Designing a minibinder for a GNAT family N-acetyltransferase

An arginine stands out at this site: it sits on a target loop, just ahead of an alanine, a proline and a valine, offering a binder both charge and nonpolar surface. The target is a GNAT family N-acetyltransferase from a Rhodospirillaceae bacterium, and the binder is a helical protein of 94 residues. Nothing here has been assayed; all structures and effects on binding are a model's predictions.

Target sequence: MNTALQTLETERLILRPFVAADLAALTPIYGDAAVMAIRKLGVQTPAQTELELVAIIDHWARHGFGLWAVLDRRGGALLGECGLRYRAPVQAEDSEIEISYGLATAAWGRGLATEASLAAMAHGFDVIGLTEIVAVAKASNQASHWVMEKLGMHLAETWGRDGLGRVKYIVNAEEFKKPAMRKTIHEAL

Starting binder sequence: MLSRKLKRLIEELYDFMMWSERKRLDLAILRKDYEELEEVVMDGIAAHPELIETYRELIIALLEQNDDKKFVKKLKKILKKVEKRMRERERRRR

Structure prediction before any mutation:
Amino acid sequence: MNTALQTLETERLILRPFVAADLAALTPIYGDAAVMAIRKLGVQTPAQTELELVAIIDHWARHGFGLWAVLDRRGGALLGECGLRYRAPVQAEDSEIEISYGLATAAWGRGLATEASLAAMAHGFDVIGLTEIVAVAKASNQASHWVMEKLGMHLAETWGRDGLGRVKYIVNAEEFKKPAMRKTIHEAL
Amino acid sequence: MLSRKLKRLIEELYDFMMWSERKRLDLAILRKDYEELEEVVMDGIAAHPELIETYRELIIALLEQNDDKKFVKKLKKILKKVEKRMRERERRRR
């Protein structure tokens, strides 16, 4: 493995690639109804969490980037996941690359999702050489819209049936490198 | 090769799926694994009943693209099961 597995450090966080030993700490996060409901994902059993962890590790091995384990810088507790991956698991390079995060409820309301995502996106653009990153959220999830705007992303598309409304935000490498955005990233790291 | 319609339906479903669930769906379609496809579809509807029409449209789009007689026969059985679930859901709402 090369630079894609490097640990990232921010003011309050350590982001490192997931390892198999993270299963015990990840299980209660993916099993938390509040965490999974805001993401519109189902609560995961321990066995389902193990499948997800294996898939996270596999994405790193196959593509050289993926979802980071987000650790509290003080004490090293796992707070959740944040990172970059192809949207499609099969024929992945034909699909868009998304920023994704899921933090335990104790980490909410502290700006940590934005802090982690800025570091992950900077790594994706500067180290991995990605050209464009997307995020998809439910139209009703205003907190995610605010995070995506703080990341310098802009609304590209809205769609969906009643009750299933979705939005897509997008940013390319050039937009992300603007001086104002770079100052924000520096302050968060 | 997936049609534009089918690819868009799959991407709509992705928004409600963990990565491993996306992988299950993609592989079931690619491999024409009708047993796995049925499980993915019915599990998805159970987790997100509001997506039942999207899953129905997915099966119809797959029928439109495939000429493998065995797979088509199984897709029709899956479609019937989904449509039965839709009618049952409508009755309970009335």
């Amino acid at each position: 493995m090369n630079t894609a597995l490097q640990t990232l450090e921010t003011e309050r966080l350590i982001l490192r690639p997931f390892v198999a030993a993270d299963l015990a700490a990840l299980t209660p996060i993916y099993g938390d109804a509040a965490v999974m409901a805001i993401r519109k994902l189902g609560v995961q059993t321990p066995a389902q969490t193990e499948l997800e962890l294996v898939a996270i590790i596999d994405h790193w091995a196959r593509h050289g980037f993926g979802l980071w384990a987000v650790l509290d810088r003080r004490g090293g507790a796992l707070l959740g996941e944040c990172g970059l991956r192809y949207r499609a698991p099969v024929q992945a390079e034909d699909s868009e690359i998304e920023i994704s995060y899921g933090l335990a409820t104790a980490a909410w309301g502290r700006g940590l999702a934005t802090e982690a995502s800025l570091a992950a996106m900077a790594h994706g653009f500067d180290v991995i050489g990605l050209t464009e990153i997307v995020a998809v959220a439910k139209a009703s999830n205003q907190a995610s819209h605010w995070v995506m705007e703080k990341l310098g992303m802009h609304l590209a598309e809205t769609w969906g049936r009643d009750g299933l409304g979705r939005v897509k935000y997008i940013v390319n490498a050039e937009e992300f490198k603007k001086p104002a955005m770079r100052k924000t990233i520096h302050e968060a790291l | 090769m997936l049609s534009r319609k089918l690819k868009r339906l799959i991407e709509e479903l992705y928004d409600f799926m963990m990565w491993s669930e996306r992988k299950r769906l993609d592989l079931a379609i690619l491999r024409k694994d009708y047993e796995e496809l049925e499980e993915v579809v019915m599990d998805g509807i159970a987790a997100h009943p509001e997506l039942i029409e999207t899953y129905r449209e997915l099966i119809i789009a797959l029928l439109e693209q495939n000429d493998d007689k065995k797979f088509v026969k199984k897709l029709k059985k899956i479609l019937k099961k989904v449509e039965k679930r839709m009618r049952e859901r409508e009755r309970r709402r009335r």

That arginine is target R87. The binder meets the site mainly through helix 1, helix 2 and the loop between them, with further contacts from helix 4. Each mutant is made from, and compared with, the running best, which is initially the starting binder.

1. Q: Binder D15, in helix 1, forms salt bridges with target R87 and R166. What does reversing its charge with D15R do? A: The prediction hardly moves, and the running best stays. R15 gives up the bridges and hydrogen-bonds to the backbone of target V136, while binder E12 gains a hydrogen bond to target W159. The bridges therefore seem replaceable.

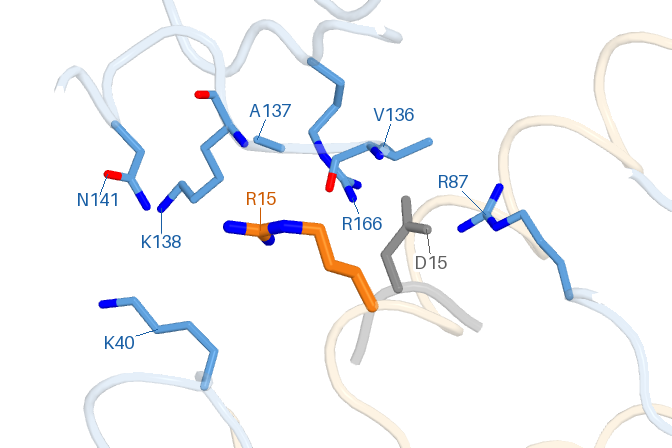
D15R near target R87, V136 and R166, with the old side chain gray, the new one orange and target residues blue. Dashes in these pictures mark polar contacts in a single prediction; only those that persist from model to model count as bonds in the text.

2. Q: Binder M18, in the loop, nestles among target Y30, M36, L41, Q44 and E52. W19, in helix 2, lies against target A55, H59, R85, Y86, A88 and P89, while A61 in helix 4 has no lasting contact. How does D15E+M18D+W19R+A61V fare? A: It comes out far behind in the prediction and is dropped. The model cannot place it reliably. Putting charges at two well-packed nonpolar positions is a plausible cause, though no replacement is isolated.

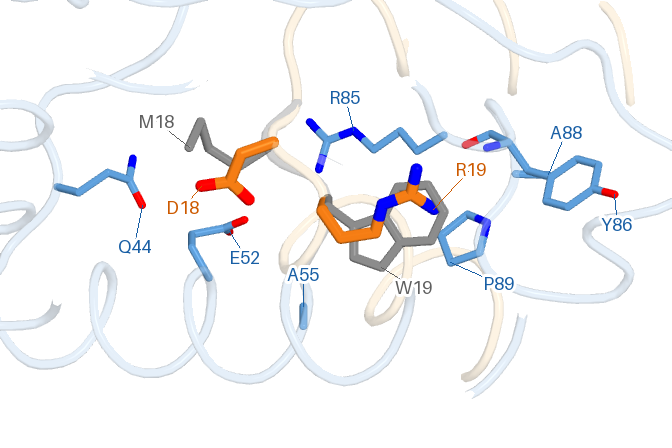
W19R and M18D, laid onto the earlier design's pose, near target Q44, E52, R85 and P89.

3. Q: Binder L30, in helix 2, only grazes target V90. What follows from L30M? A: The mutant is about level by the score and is not kept. The flexible methionine does rest against V90, but this peripheral contact apparently adds little.

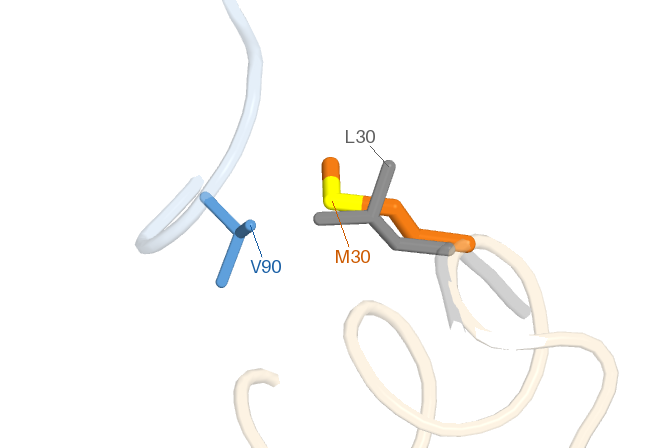
L30M beside target V90.

4. Q: Binder D26, in helix 2, touches target V90 and hydrogen-bonds to its backbone. What is the effect of D26W? A: It is predicted to weaken binding, so D26 stays. The tryptophan covers target P89 and V90, and binder L30 closes onto V90, but the hydrogen bond disappears. Extra nonpolar contact seems a poor trade for a small side chain that can accept a bond from the loop's backbone.

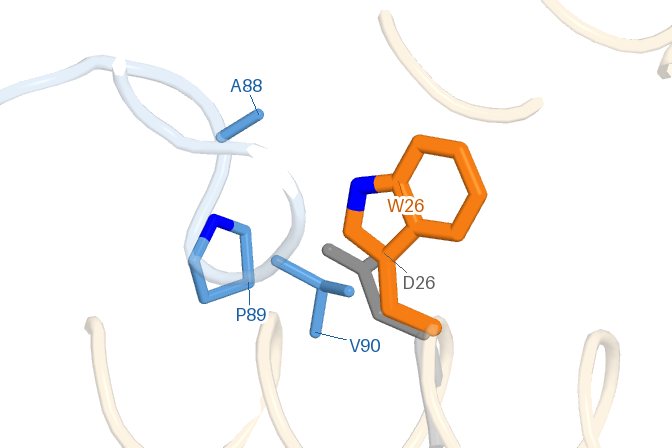
D26W with target A88, P89 and V90.

5. Q: In helix 1, binder E11 brushes target R87, E12 touches target W159 and pairs with R161 and R166, and Y14 rests on target R87 and A88. Binder T54, in helix 4, hydrogen-bonds to target R161. What comes of E11Q+E12Q+Y14N+T54R? A: It underperforms in silico and is set aside. Q11 contacts target R87, Q12 keeps only target W159, N14 loses steady contact, and R54 scarcely reaches the target. Neither binder position 12 nor 15 now forms a salt bridge with target R166. That may explain the decline, but so might losing the tyrosine ring.

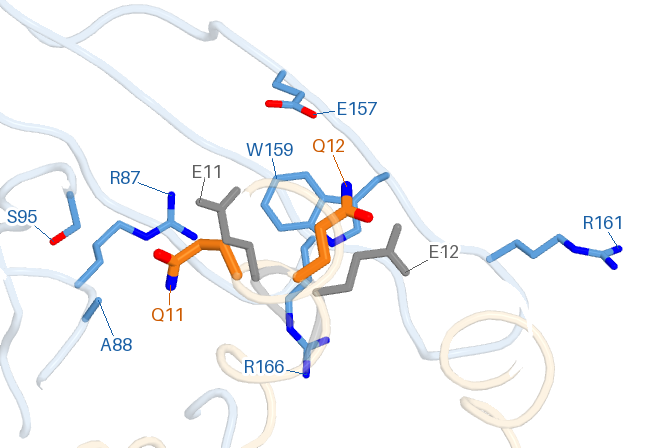
E12Q and E11Q near target R87, W159, R161 and R166.

6. Q: Binder R22, in helix 2, forms a salt bridge with target E98, hydrogen-bonds to the R87 backbone and leans on P89. Binder L27 and E50 touch target V90 and L164 respectively, and binder K7 skims target D94. Where does K7R+R22L+L27V+E50L land? A: It is far inferior by the score and is discarded. No dependable arrangement of the complex emerges. Leucine cannot make the polar bonds of R22, a reasonable suspect among the four changes.

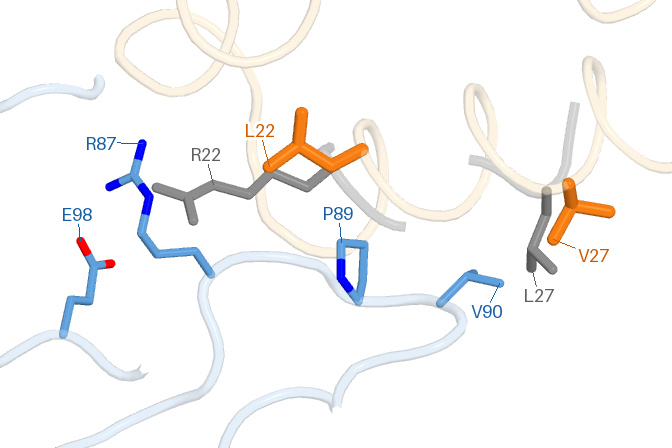
R22L and L27V with target R87, P89, V90 and E98.

7. Q: Binder D15 pairs with target R87 and R166, and binder W19 spans the patch around target H59 and P89. Binder E57, in helix 4, pairs with target R161, while Y34 in helix 3 has no stable partner. What about D15A+W19Y+Y34H+E57D? A: The combination is expected to hurt greatly, and the running best is unchanged. The modelled placement is too uncertain for contacts to explain why.

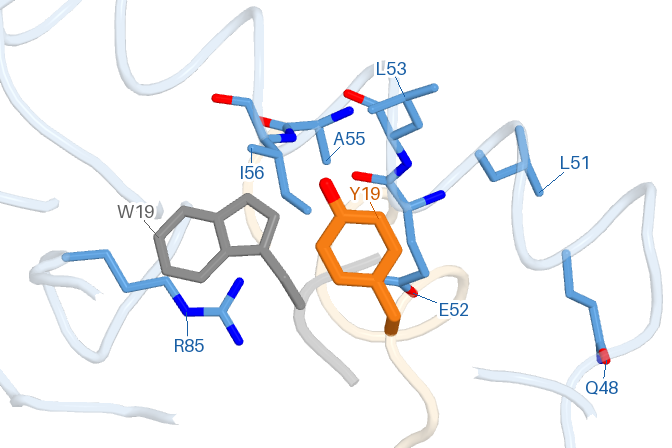
W19Y, laid onto the earlier design's pose, near target E52, A55, I56 and R85.

8. Q: Binder E12 reaches target W159, R161 and R166. What happens when E12D shortens it by one carbon? A: The mutant outperforms in silico and becomes the running best. D12 keeps the salt bridge to target R166 and adds a backbone hydrogen bond with it, plus a hydrogen bond to W159. Binder D15 and F16 now reach target K138, although the bridges from positions 12 and 57 to target R161 vanish. The shorter acid probably lets helix 1 sit more snugly against this part of the target.

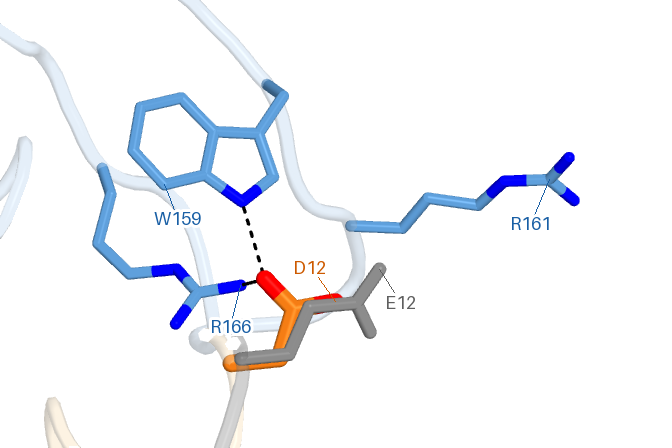
E12D with target W159, R161 and R166.

9. Q: With D12 carried forward, binder R22 still pairs with target E98, but lies near the like charges of target R85 and R87. How does the neutral replacement R22Q do? A: It is predicted to weaken binding sharply and is rejected. Q22 retains target P89 and hydrogen-bonds to R85, yet loses the E98 bridge and the R87 backbone bond. The binder's contacts with target K138 also go. The arginine's bonds appear to outweigh any repulsion.

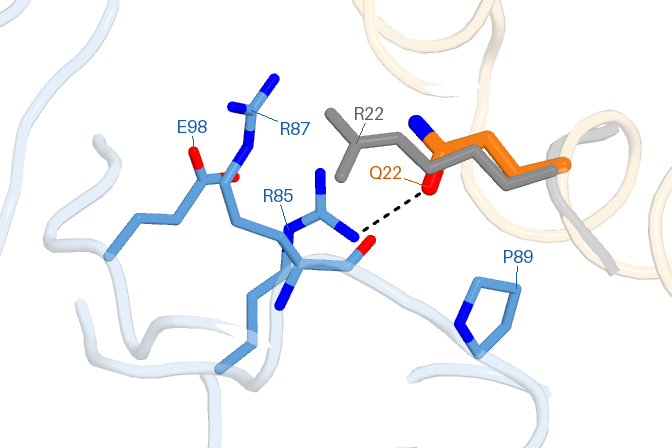
R22Q among target R85, R87, P89 and E98.

10. Q: What does R22H do at the same spot, where the binder's arginine engages target R87, P89 and E98? A: The prediction puts it far behind, so R22 remains. H22 preserves both the bond to the target R87 backbone and the contact with P89, but lacks the E98 salt bridge. Together with the glutamine result, this suggests that a positive charge reaching target E98 is what matters.

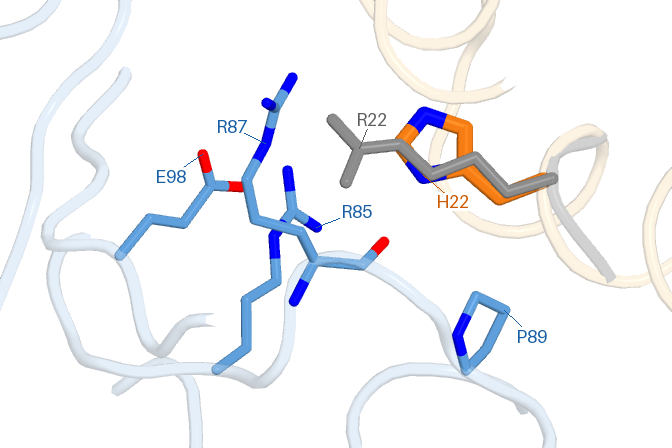
R22H among target R85, R87, P89 and E98.

11. Q: Binder F16, in helix 1, sits against target K40, K138, L164 and R166. Does adding a hydroxyl through F16Y matter? A: Predicted binding is essentially unchanged, and F16 stays. Y16 holds target K40 and K138 but leaves L164 and R166, while binder D15 settles against R166. These shifts may offset each other.

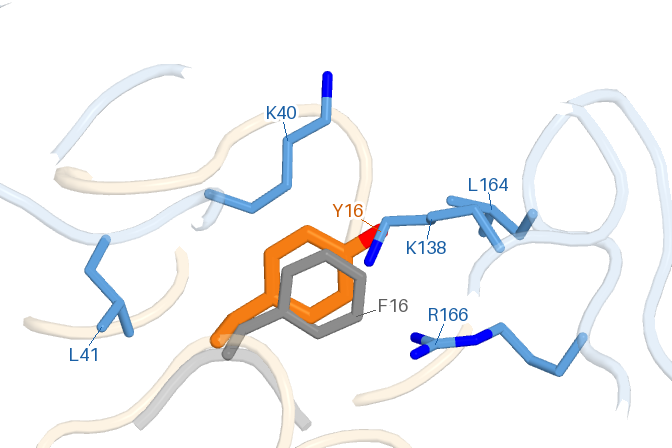
F16Y near target K40, K138, L164 and R166.

12. Q: Binder E11 makes only glancing contact with target R87. What does E11D bring? A: The result is a virtual tie in silico, and the mutant is not adopted. D11 gains a salt bridge and a backbone hydrogen bond with target R87. However, it lies near the negative target E96, and the binder lets go of target K138, which may cancel the gain.

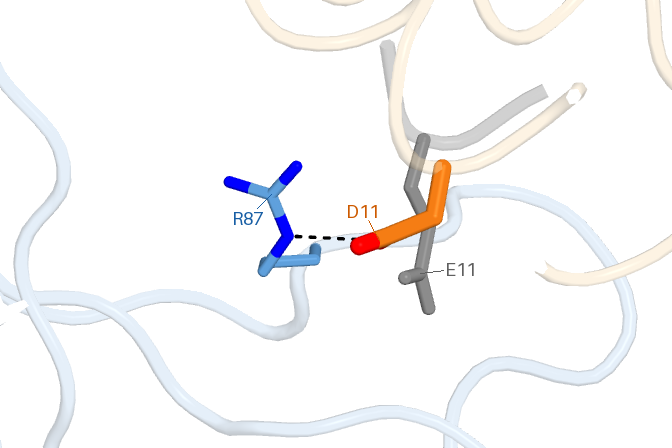
E11D beside target R87.

13. Q: How does F16W fare, enlarging the binder ring that meets target K40, K138, L164 and R166? A: It is expected neither to help nor to hurt, so the running best stands. W16 touches the same target residues, suggesting that there is room for a larger ring but little to gain from it.

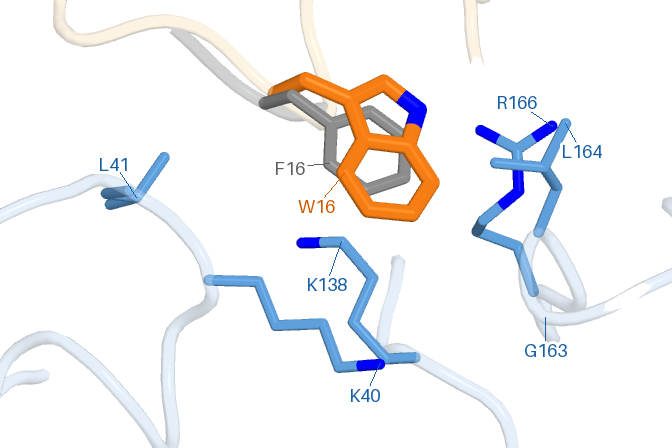
F16W near target K40, K138, L164 and R166.

14. Q: Binder Y14, R22 and D26 line the target loop from R87 to V90, while binder F16 meets the patch around target K40. What is the effect of Y14D+F16Y+R22V+D26N? A: It underperforms badly in silico and is dropped. The model finds no trustworthy placement. Since F16Y alone is neutral and single replacements of R22 are costly, R22V is the leading suspect, though Y14D and D26N may contribute.

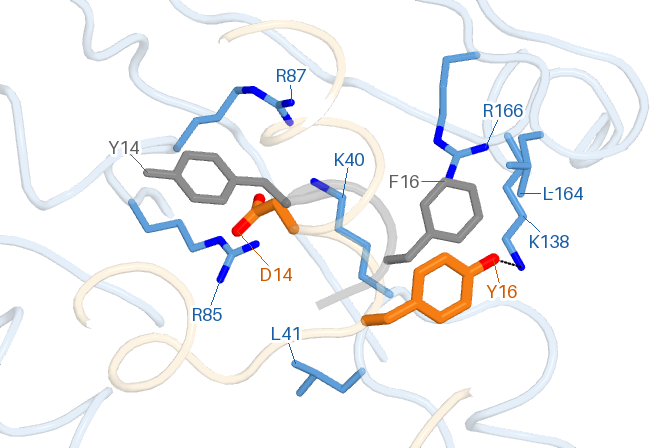
F16Y and Y14D near target K40, R87, K138 and R166.

15. Q: Binder R8, in helix 1, pairs with target E157, and binder F16 contacts target K40, K138, L164 and R166. Binder L27 rests on target V90, and binder E50 now just brushes target L164. Where does R8K+F16L+L27F+E50F stand? A: By the score it is much inferior, and it is not kept. K8 retains the bridge but lies near target K168, while F27 and F50 contact target V90 and L164 respectively. L16 keeps only target K40, and binder D15 loses its bond to target K138. Looser seating of helix 1 or charge repulsion could be responsible.

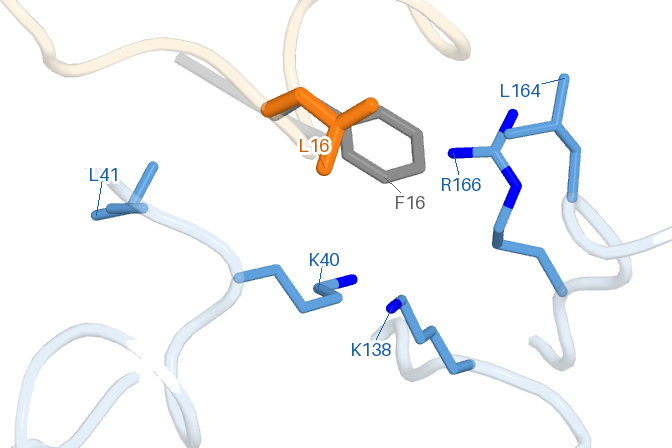
F16L near target K40, K138, L164 and R166.

16. Q: Binder Y14 covers target R87 and A88, binder R22 pairs with target E98, and binder L27 and, faintly, L30 touch target V90. What results from Y14K+R22D+L27Q+L30I? A: Binding is predicted to weaken greatly, and the running best holds. There is no reliable complex to inspect. Chemically, D22 would put an acid near target E98 and K14 a base near target R87, so repulsion is a plausible explanation.

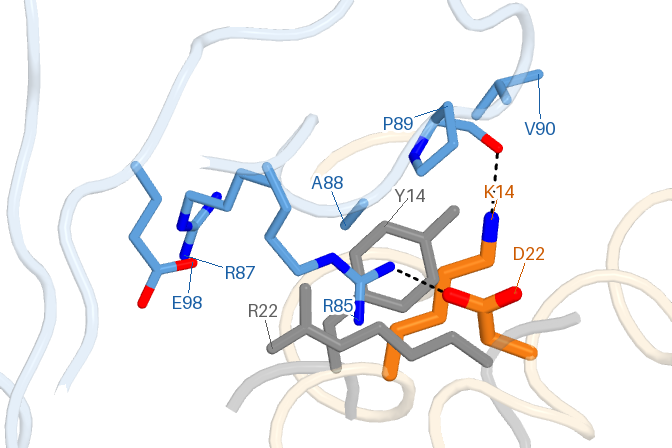
R22D and Y14K near target R87, A88, P89 and E98.

17. Q: Binder D15 bonds with target R87, R166 and K138, and binder W19 spreads over target A55, H59 and R85 through P89. Binder L27 meets target V90, and binder E57 now lacks a steady partner. How does D15Y+W19Y+L27M+E57K do? A: It comes out ahead in the prediction, and all four replacements enter the running best. Y15 lies against target K40, V136, A137 and K138, hydrogen-bonding to the K138 backbone, as binder F16 recedes from those lysines. Y19 keeps target H59, R85 and P89 and bonds to the Y86 backbone. M27 stays on target V90, and K57 makes no lasting contact. The tyrosines may help by combining ring packing with hydrogen bonds, but neither is isolated. W19Y also appears in mutant 7, so the accompanying replacements evidently matter.

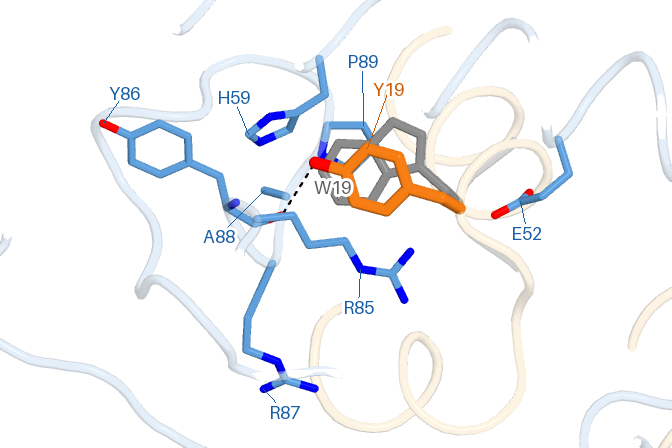
W19Y with target E52, H59, R85, Y86 and P89.

18. Q: In this running best, binder E11 has a backbone hydrogen bond with target R87, binder R22 still bridges to target E98, and binder F16 and E50 only skim the surface around target L164. What does E11R+F16M+R22K+E50H do? A: It is expected to hurt substantially and is discarded. K22 touches target P89 but bonds to neither E98 nor R87. R11 merely grazes target R87, M16 meets target K40, H50 has no steady partner, and binder D12 loses its bonds to target R166. Lysine may lack the reach and forked tip of arginine, though the other replacements could share the blame.

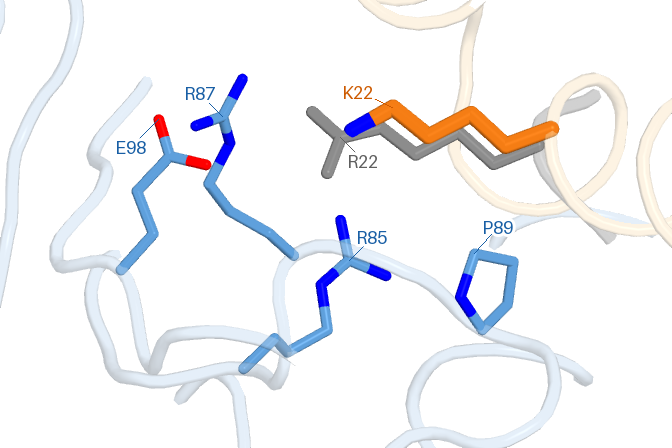
R22K among target R85, R87, P89 and E98.

The overall best is mutant 17, which carries E12D+D15Y+W19Y+L27M+E57K relative to the start. It is superior to the starting binder by the score, and its interface is predicted with confidence.

Final binder sequence: MLSRKLKRLIEDLYYFMMYSERKRLDMAILRKDYEELEEVVMDGIAAHPELIETYRKLIIALLEQNDDKKFVKKLKKILKKVEKRMRERERRRR

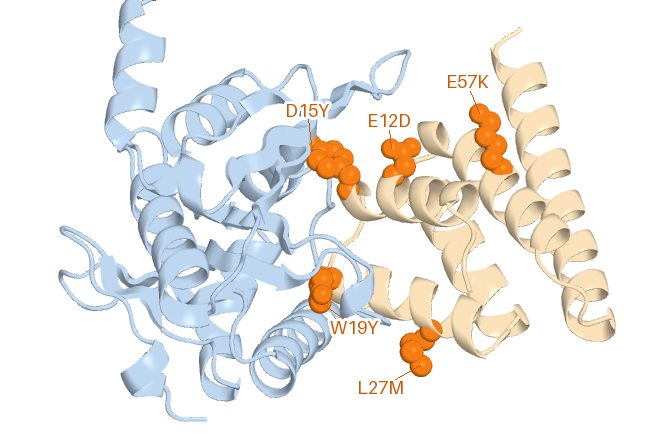
The final complex, with the target pale blue, the binder pale orange and side chains that differ from the start as orange spheres.

What does this target want from a binder? Most clearly, the predictions favor arginine at binder position 22, reaching target E98 and the R87 backbone: every mutant that replaces it falls far behind. At position 12 they favor the short acid aspartate, facing target W159 and R166. Tyrosines at 15 and 19, each packing and bonding to target backbone, are favored as part of a combination.

The favored design also keeps Y14 on target R87 and A88, M18 in the pocket around target Y30, M36 and L41, S20 bonded to target E52, and a nonpolar residue at 27 on target V90, although none is tested alone. Binder position 26 does better with aspartate than tryptophan, while position 16 accepts phenylalanine, tyrosine or tryptophan about equally in the setting tested.

The predictions argue against altering binder R22 and, less firmly, against neutralizing position 12, removing the ring at 14 or putting charges at 18 and 19. Extra contacts at positions 11 and 30 bring no predicted gain, so a new contact is best judged together with whatever the rest of the interface gives up.